# An antibody Fv against a bacterial N-acetyltransferase domain

The starting design is an antibody Fv that straddles a helix of a bacterial N-acetyltransferase domain-containing protein.

Target: MQTIITTARQSFMLRKAKAQDLPDVLDIFDGVVEWLVSIGNAQQWGEVPWSTSARQIDRVSEALALPDAWVVETQDGSVCAAIVMGDAMPYVPLAAQPECYVRLLIVKRGQQYKGIGRQLLAFADQQAKEKGIHHLRLDCYAGGNGNLVKFYQSCGYQSTLSFNDEGWSGQVLERNLG

Starting design: VH: QVQLQQSDAELVKPGASVKISCKASGYNIAYGRMHWAKQKPEQGLEWIGYIYPLKDTIKYNEKFKGKATLTADKSSSTAYMQLNSLTSEDSAVYFCKRDILLHWGQGTTLTVSS VL: DIQMTQSPASLSVSVGETVTITCRASENIYDELAWYQQKQGKSPQLLVYAADDLQDGVPSRFSGSGSGTQYSLKINSLQSEDFGSYYCQHYDEDSTTFGGGTRLEIK

The two are predicted to dock like this:
């Protein structure tokens, strides 16, 4: 299954993830870690490239193997983003209703990739609707200037539960589709 | 704590080459880009390029291709920039920096004089 | 190549005054812009990134603003330690361009 997503900048191909995408997706994580370090943020994702960490490799590999794992390709076939939907993370309280949980959302840094994250969340809305699901949740890092929380709020998510996972400051957010 | 310690000021003759070092402590230099920049008072700061050892990647600003050569030695945690065929236009302060924004070395003054 | 035009080149002001320094990009840079302060004989120090995000430890009298091709650094109520040089920087995925700099001097 393939579809097109479009930002103000350009169009991209959205397709199901394959096991072969793992190195490319880890490369996206490595770039984001480097950026976070460059602004003094080692708290969100550490300072060690995820592609060199067996634990992080296993976590990303397991996510990409889920049935609702998707990647975004540029027109030349390069992978520039991923989204994975499924069940809530084990540290998040169970929902009282059926839900679509965004377990992973990562976008390659670059001017040409601006807007992909918002489009992937819109895709998650559409996927939930096709399954008769009207409730979405996710969690994100809540530290720093709160920029991730603000991003998800701008996408129609509302903050619900704050938590701390072994020093990691987290925020659960939810969205109802009506 | 992250620290970038650059080699001492250099006085060299036109036509020579020089190799400026940047020793990193507090992190693994392989894990990110090490950038280099040139500063002249009247031209401000110019980006030279970066080396990214984990990814085996080097990128140069077109203005510095052929002028600068970037290398890194992971075992000594040191990045190097060699400048070739020096002229008075190469007289400047040169900085290394971790990643694109936050950490800068103290600078190395290069004077090219006959 | 994106070009950054920074103005003014120099500015002579008194302690307590408010200052605005501007950078113009040759094309839209989508807020991928940083500001630096550089004291004489020292390396640059990051003040602002992403156009308006203040770096930790930087006094709140500094602020960044702008979008598209026009960006500004504002310094409210100048302090004696604020005199020096200021640079804007456009950064992209794997390259960067600096503005020409602004020398801020005591009147």
């Amino acid at each position: 299954m393939q579809t097109i997503i479009t930002t103000a900048r350009q169009s991209f191909m959205l397709r199901k993830a394959k096991a072969q995408d793992l190195p490319d997706v880890l490369d996206i994580f490595d770039g984001v870690v480097e950026w976070l370090v460059s602004i003094g943020n080692a708290q969100q994702w550490g300072e060690v490239p995820w592609s060199t960490s067996a634990r992080q490799i296993d976590r990303v590999s397991e996510a990409l193997a889920l049935p609702d794992a998707w990647v975004v390709e540029t027109q030349d076939g390069s992978v520039c983003a991923a989204i994975v939907m499924g069940d809530a993370m084990p540290y998040v309280p169970l929902a009282a209703q059926p839900e679509c949980y965004v377990r992973l959302l990562i976008v390659k840094r670059g001017q040409q990739y601006k807007g992909i994250g918002r489009q992937l969340l819109a895709f998650a809305d559409q996927q939930a609707k096709e399954k008769g699901i009207h409730h979405l949740r996710l969690d994100c890092y809540a530290g720093g200037n709160g920029n991730l929380v603000k991003f998800y709020q701008s996408c129609g998510y509302q903050s619900t539960l704050s938590f701390n996972d072994e020093g990691w400051s987290g925020q659960v957010l939810e969205r109802n589709l009506g | 704590q992250v620290q970038l310690q650059q080699s001492d000021a250099e006085l060299v003759k036109p036509g020579a080459s020089v190799k400026i070092s940047c020793k990193a402590s507090g992190y693994n230099i392989a894990y990110g880009r090490m950038h280099w920049a040139k500063q002249k008072p009247e031209q401000g700061l110019e980006w030279i390029g970066y080396i990214y050892p984990l990814k085996d990647t080097i990128k140069y600003n077109e203005k510095f291709k052929g002028k600068a050569t970037l290398t890194a030695d992971k075992s000594s945690s040191t990045a190097y920039m060699q400048l070739n065929s020096l002229t008075s236009e190469d007289s400047a302060v040169y900085f290394c920096k971790r990643d694109i924004l936050l950490h800068w070395g103290q600078g190395t003054t290069l004077t090219v004089s006959s | 190549d994106i070009q950054m035009t920074q103005s003014p080149a120099s500015l002579s002001v008194s302690v307590g005054e408010t200052v605005t320094i501007t950078c113009r990009a040759s094309e839209n840079i989508y807020d991928e812009l940083a500001w630096y302060q550089q004291k004489q004989g020292k390396s640059p120090q990051l003040l602002v990134y992403a156009a308006d995000d203040l770096q930790d430890g930087v006094p709140s009298r500094f602020s960044g603003s702008g979008s598209g091709t026009q960006y500004s650094l504002k310094i409210n109520s100048l302090q004696s330690e604020d005199f020096g040089s200021y640079y804007c920087q456009h950064y992209d995925e794997d390259s960067t361009t600096f503005g020409g700099g602004t020398r801020l001097e005591i009147k």

Nothing here has been assayed: the structures and all effects on binding are predictions. Binder residues carry H: or L: and are numbered sequentially along each chain; unprefixed residues are the target's.

The heavy chain faces the helix's acidic side, with H:Lys55 pairing with Asp27 and Asp30, and H:Arg33 with Glu34. H:Leu101, L:Tyr49 and L:Tyr91 gather around Trp35, while CDR-L1 reaches Arg109, Gln111 and Lys114.

## The heavy chain along the helix

The first mutant, H:Tyr52Arg with H:Leu102Ala, comes out ahead in the prediction and becomes the incumbent. The tyrosine only grazes Asp30 and Glu34, whereas arginine forms salt bridges with Asp27 and Glu34. H:Ala102 still rests on Ser38 but loses the backbone hydrogen bond. Charge pairing is the likelier benefit, though neither mutation is tested alone.

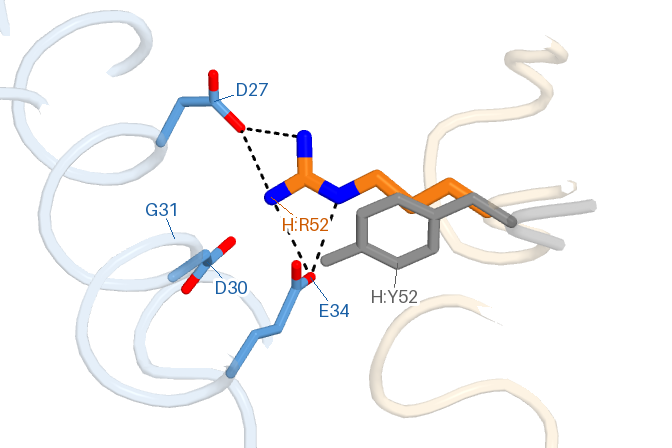
H:Tyr52Arg near Asp27, Asp30 and Glu34, with the old side chain gray, the new one orange and target residues blue. Only one of the repeated predictions is pictured each time, with dashes for its possible hydrogen bonds; a bond that most other predictions lack is treated as absent in the text.

H:Arg52Gly with H:Ile100Thr falls far behind. No reliable binding mode emerges, so we cannot read new contacts. Removing the arginine's salt bridges could be responsible, as could putting a polar group where isoleucine lies against Trp35.

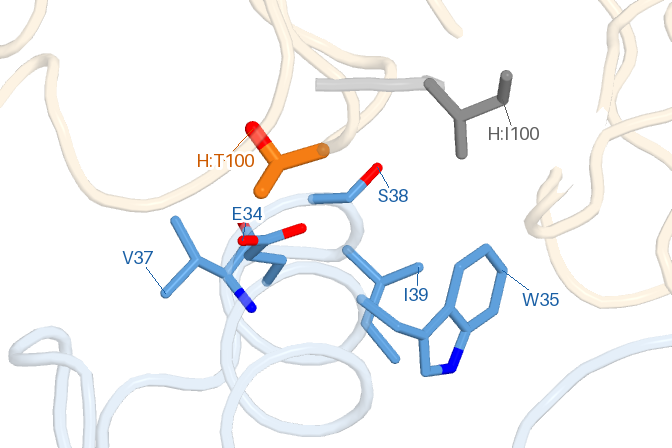
H:Ile100Thr, overlaid on the incumbent's pose, near Trp35, Ser38 and Ile39.

## CDR-L3 and the basic patch

L:Asp92Ser alone lands far behind in the prediction. Aspartate sits against Gly110 and Gln111 and hydrogen-bonds to the Gln111 backbone; serine makes no lasting contact. A short carboxylate is a good acceptor for a backbone amide, which may be why it suits this spot.

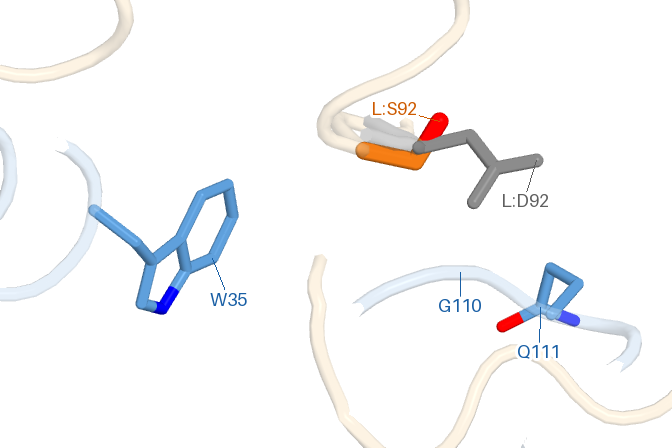
L:Asp92Ser beside Gly110 and Gln111.

Next door, L:Glu93Arg also comes out far behind. Glutamate lies against Arg109, while arginine brings positive charge close to Lys108. Across the interface, H:Lys55 loses its salt bridges and H:Arg52 releases Glu34, suggesting that local repulsion disturbs the whole pose.

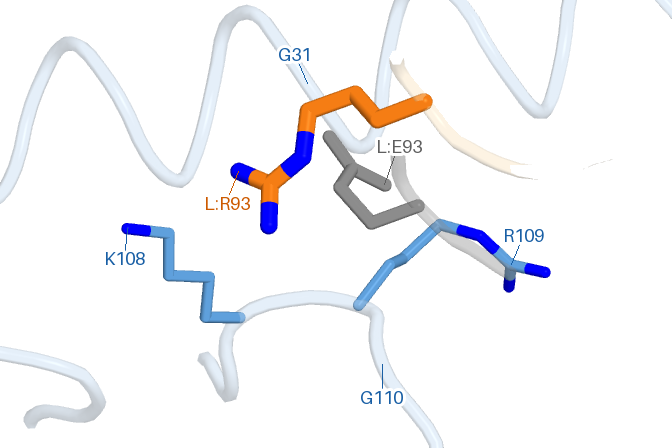
L:Glu93Arg near Lys108, Arg109 and Gly110.

## Both flanks of the helix

With H:Gly32Phe, the prediction comes out ahead, giving a new incumbent. Glycine hardly reaches Glu34, but the ring nestles among Val33, Glu34, Val37 and Pro49, probably covering unused nonpolar surface. H:Arg33 regains a backbone hydrogen bond to Glu34, while H:Arg52 gives up its bridge to that residue.

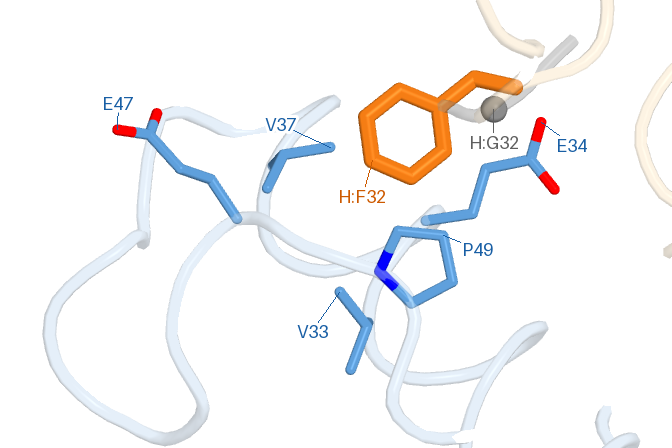
H:Gly32Phe among Val33, Glu34, Val37 and Pro49.

The mutant combining H:Pro53Leu, H:Ile100Met and L:Glu32Asp also comes out ahead, and all three are carried forward. H:53 stays off the target, methionine exchanges Trp35 packing for a glancing contact with Ser38, and the shorter acid keeps the Lys114 salt bridge but loses Arg109. None of this explains a gain, although new hydrogen bonds appear from L:Gln55 to the Ile39 backbone and from L:Glu93 to Gln112.

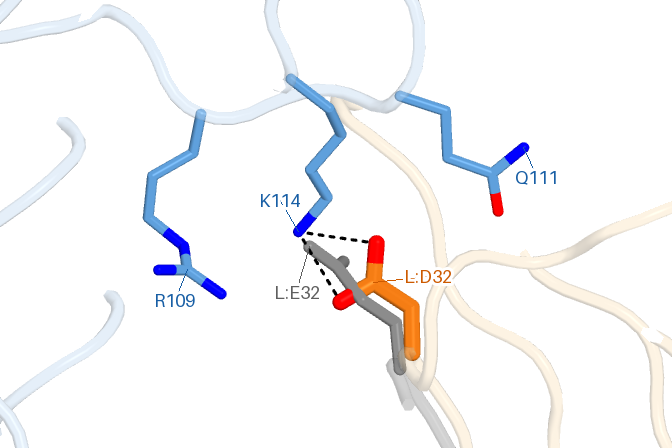
L:Glu32Asp near Arg109, Gln111 and Lys114.

## Around the rim

Together, H:Asp99Asn, H:Ala102Leu and L:Asp92Phe come out behind. Asparagine rests on Ser38 as aspartate does, and leucine recovers the Ser38 backbone hydrogen bond and reaches Ile39. Phenylalanine packs against Gln111 but cannot hydrogen-bond to it, a loss that may outweigh those gains.

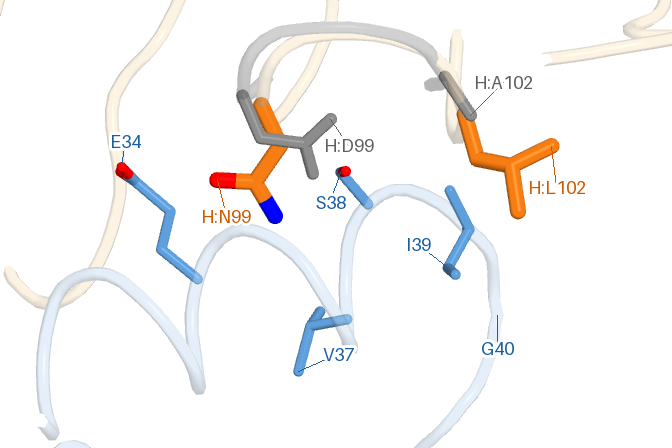
H:Asp99Asn and H:Ala102Leu near Glu34, Ser38 and Ile39.

The prediction also puts H:Lys55His, L:Tyr91Met and L:Asp92Thr behind the incumbent. Histidine, largely neutral, offers a hydrogen bond to Asp27 in place of lysine's salt bridges to Asp27 and Asp30. L:Met91 leaves Trp35 and L:Thr92 leaves Gln111, so any of the three could contribute.

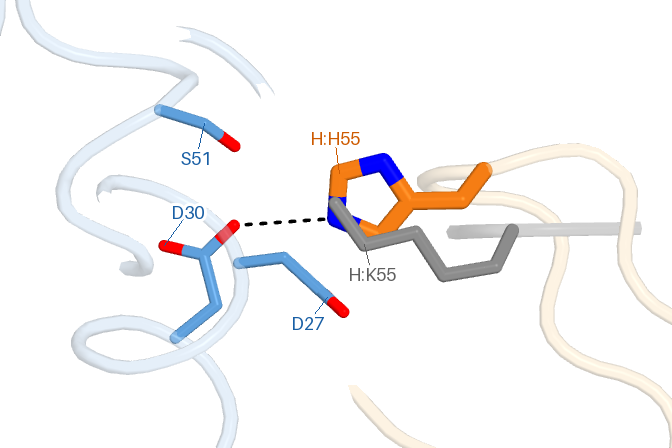
H:Lys55His near Asp27 and Asp30.

A mutant carrying H:Tyr31Thr, H:Arg98His and L:Asp92Glu ends up far behind. Threonine keeps Pro49 but loses Val48, and H:98 only brushes Val37 either way. Glutamate preserves the charge at L:92 yet loses the Gln111 hydrogen bond, hinting that length matters there too.

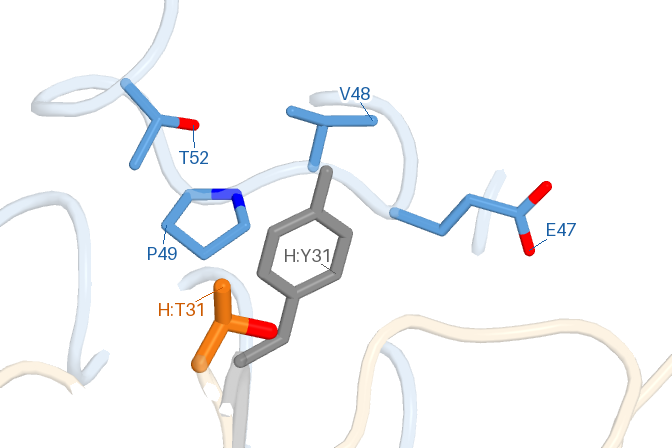
H:Tyr31Thr beside Val48 and Pro49.

H:Tyr31Phe, H:Leu54Ile and H:Ala102Pro come out behind as a set. Phenylalanine preserves the packing on Val48 and Pro49, and proline skims Ser38 as alanine does. Isoleucine keeps Pro49 but loses Asp30, and light-chain hydrogen bonds to Asn147 and Ile39 disappear. The contacts single out no clear cause.

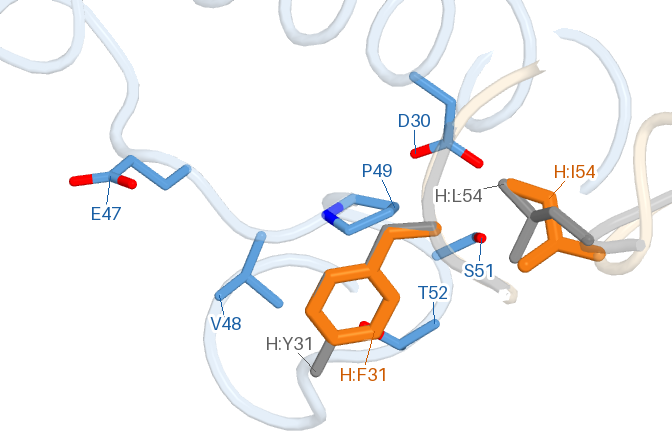
H:Tyr31Phe and H:Leu54Ile near Asp30, Val48 and Pro49.

## Facing Glu34 and Gln111

On its own, H:Arg33Leu comes out behind in the prediction. Leucine retains the packing and backbone hydrogen bond with Glu34, but not the salt bridge. H:Arg52 switches from Asp27 to Glu34, which apparently does not make up for the missing charge.

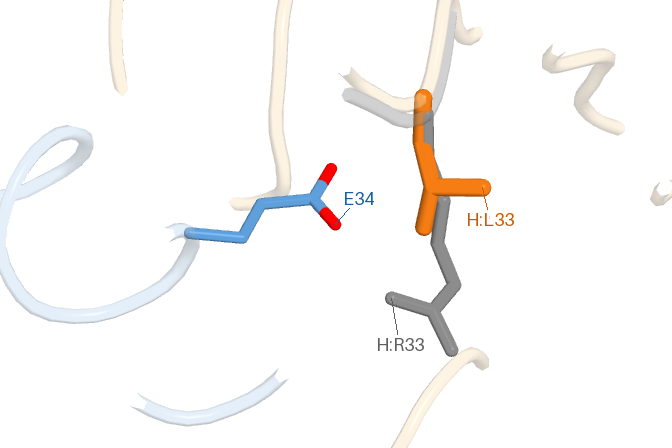
H:Arg33Leu beside Glu34.

The single mutation L:Asp92His falls far behind. Histidine still touches Gln111 but lacks the hydrogen bond to its backbone, and L:Asp32 loses Lys114. As with phenylalanine, packing seems a poor substitute for aspartate's polar contact.

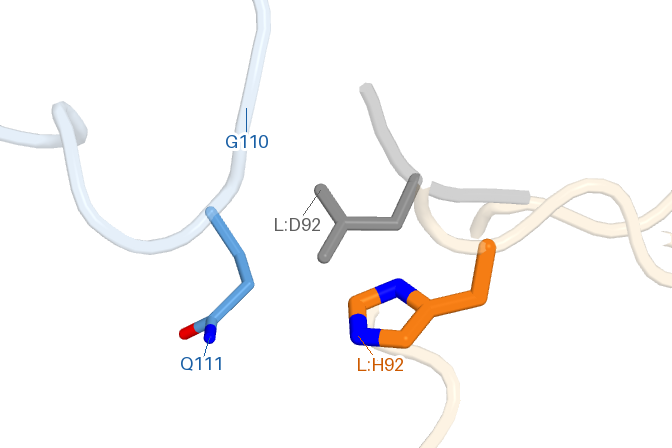
L:Asp92His beside Gly110 and Gln111.

Pairing H:Phe32Asp with H:Leu54Asn leaves the mutant far behind. Aspartate abandons Val33, Val37 and Pro49 and sets negative charge beside Glu34, while asparagine loses Asp30 and scarcely meets Pro49. Repulsion and lost nonpolar packing probably both count, despite new salt bridges from H:Arg52 to Glu34 and H:Arg98 to Glu47.

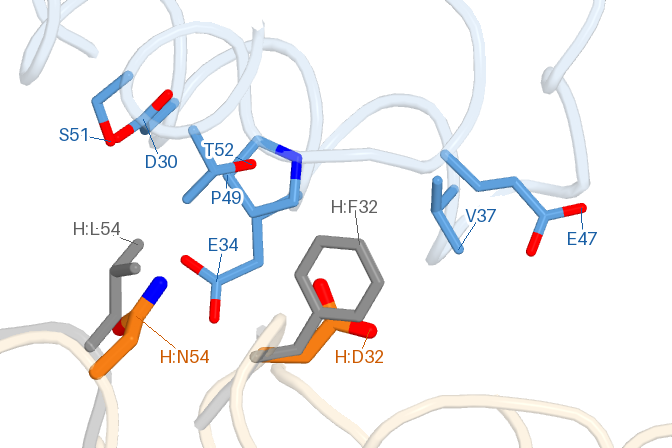
H:Phe32Asp and H:Leu54Asn near Asp30, Glu34, Val37 and Pro49.

## The CDR-L1 edge

H:Asp99Gly, L:Asp32Glu and L:Ser95Thr come out about level, and the incumbent stays. Glycine gives up the packing on Ser38, glutamate bridges Arg109 as well as Lys114, and L:95 remains off the target. Either acid seems acceptable at L:32, though opposing effects could cancel.

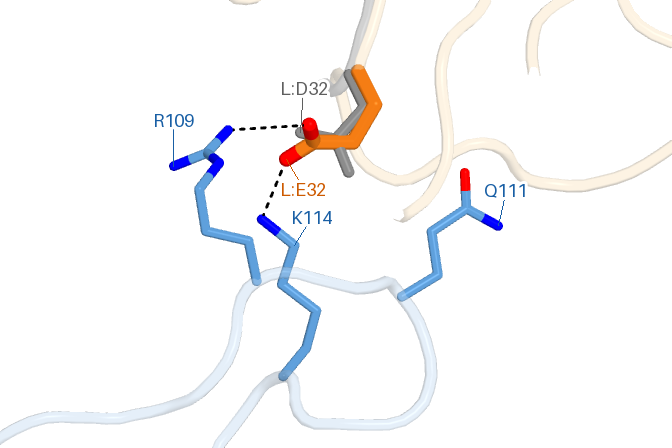
L:Asp32Glu near Arg109 and Lys114.

The combination of L:Ile29Gln, L:Tyr30Gln and L:Tyr49Ala comes out behind. L:Gln29 gains a hydrogen bond to Gln111, but L:Gln30 keeps only Lys114, losing the ring's contacts with Arg9 and Gln111. L:Ala49 still touches Ile39, while H:Leu101 slips off Trp35. The lost packing plausibly costs more than the new bond returns.

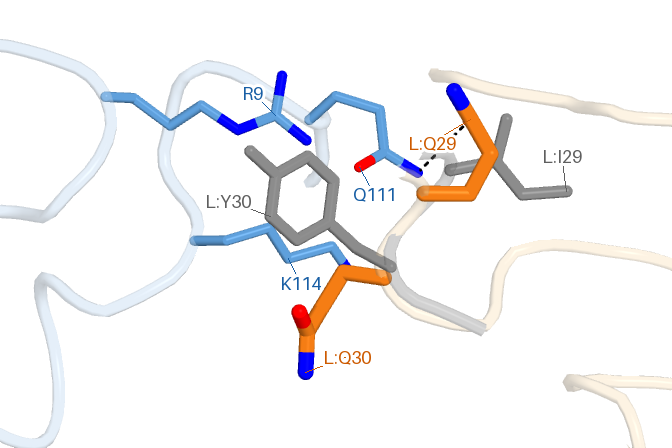
L:Tyr30Gln and L:Ile29Gln near Arg9, Gln111 and Lys114.

## The whole interface

The best design carries H:Gly32Phe, H:Tyr52Arg, H:Pro53Leu, H:Ile100Met, H:Leu102Ala and L:Glu32Asp. It comes out far ahead of the start in the prediction, with a confidently modelled interface.

Final design: VH: QVQLQQSDAELVKPGASVKISCKASGYNIAYFRMHWAKQKPEQGLEWIGYIRLLKDTIKYNEKFKGKATLTADKSSSTAYMQLNSLTSEDSAVYFCKRDMLAHWGQGTTLTVSS VL: DIQMTQSPASLSVSVGETVTITCRASENIYDDLAWYQQKQGKSPQLLVYAADDLQDGVPSRFSGSGSGTQYSLKINSLQSEDFGSYYCQHYDEDSTTFGGGTRLEIK

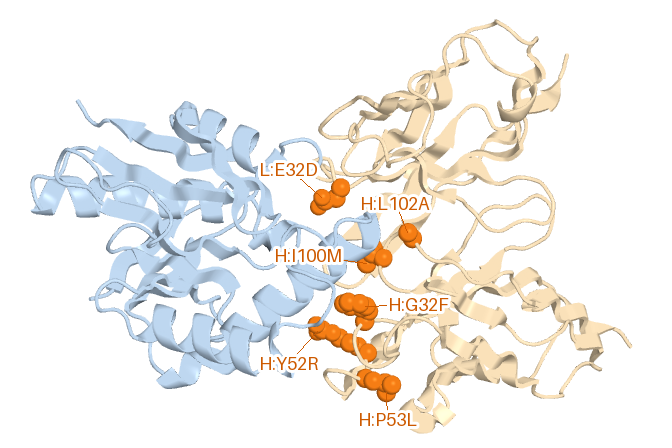
The final complex, with the target pale blue, the binder pale orange and side chains that differ from the start as orange spheres.

The predictions favor opposite charges on the two sides of the site. Positive side chains at H:33, H:52 and H:55 meet Asp27, Asp30 and Glu34, while acids at L:32 and L:93 meet Lys114 and Lys108. L:92 prefers aspartate, hydrogen-bonded to the Gln111 backbone; every replacement tried falls behind, with serine and histidine tested alone.

Phenylalanine at H:32 is favored against Val33, Val37 and Pro49. Less directly, the results support keeping an aromatic at H:31, leucine at H:54, tyrosine at L:30, and H:Leu101 and L:Tyr91 against Trp35. The changes to avoid are positive charge near Lys108, an acid at H:32 beside Glu34, and small or polar replacements for the side chains covering the nonpolar patches.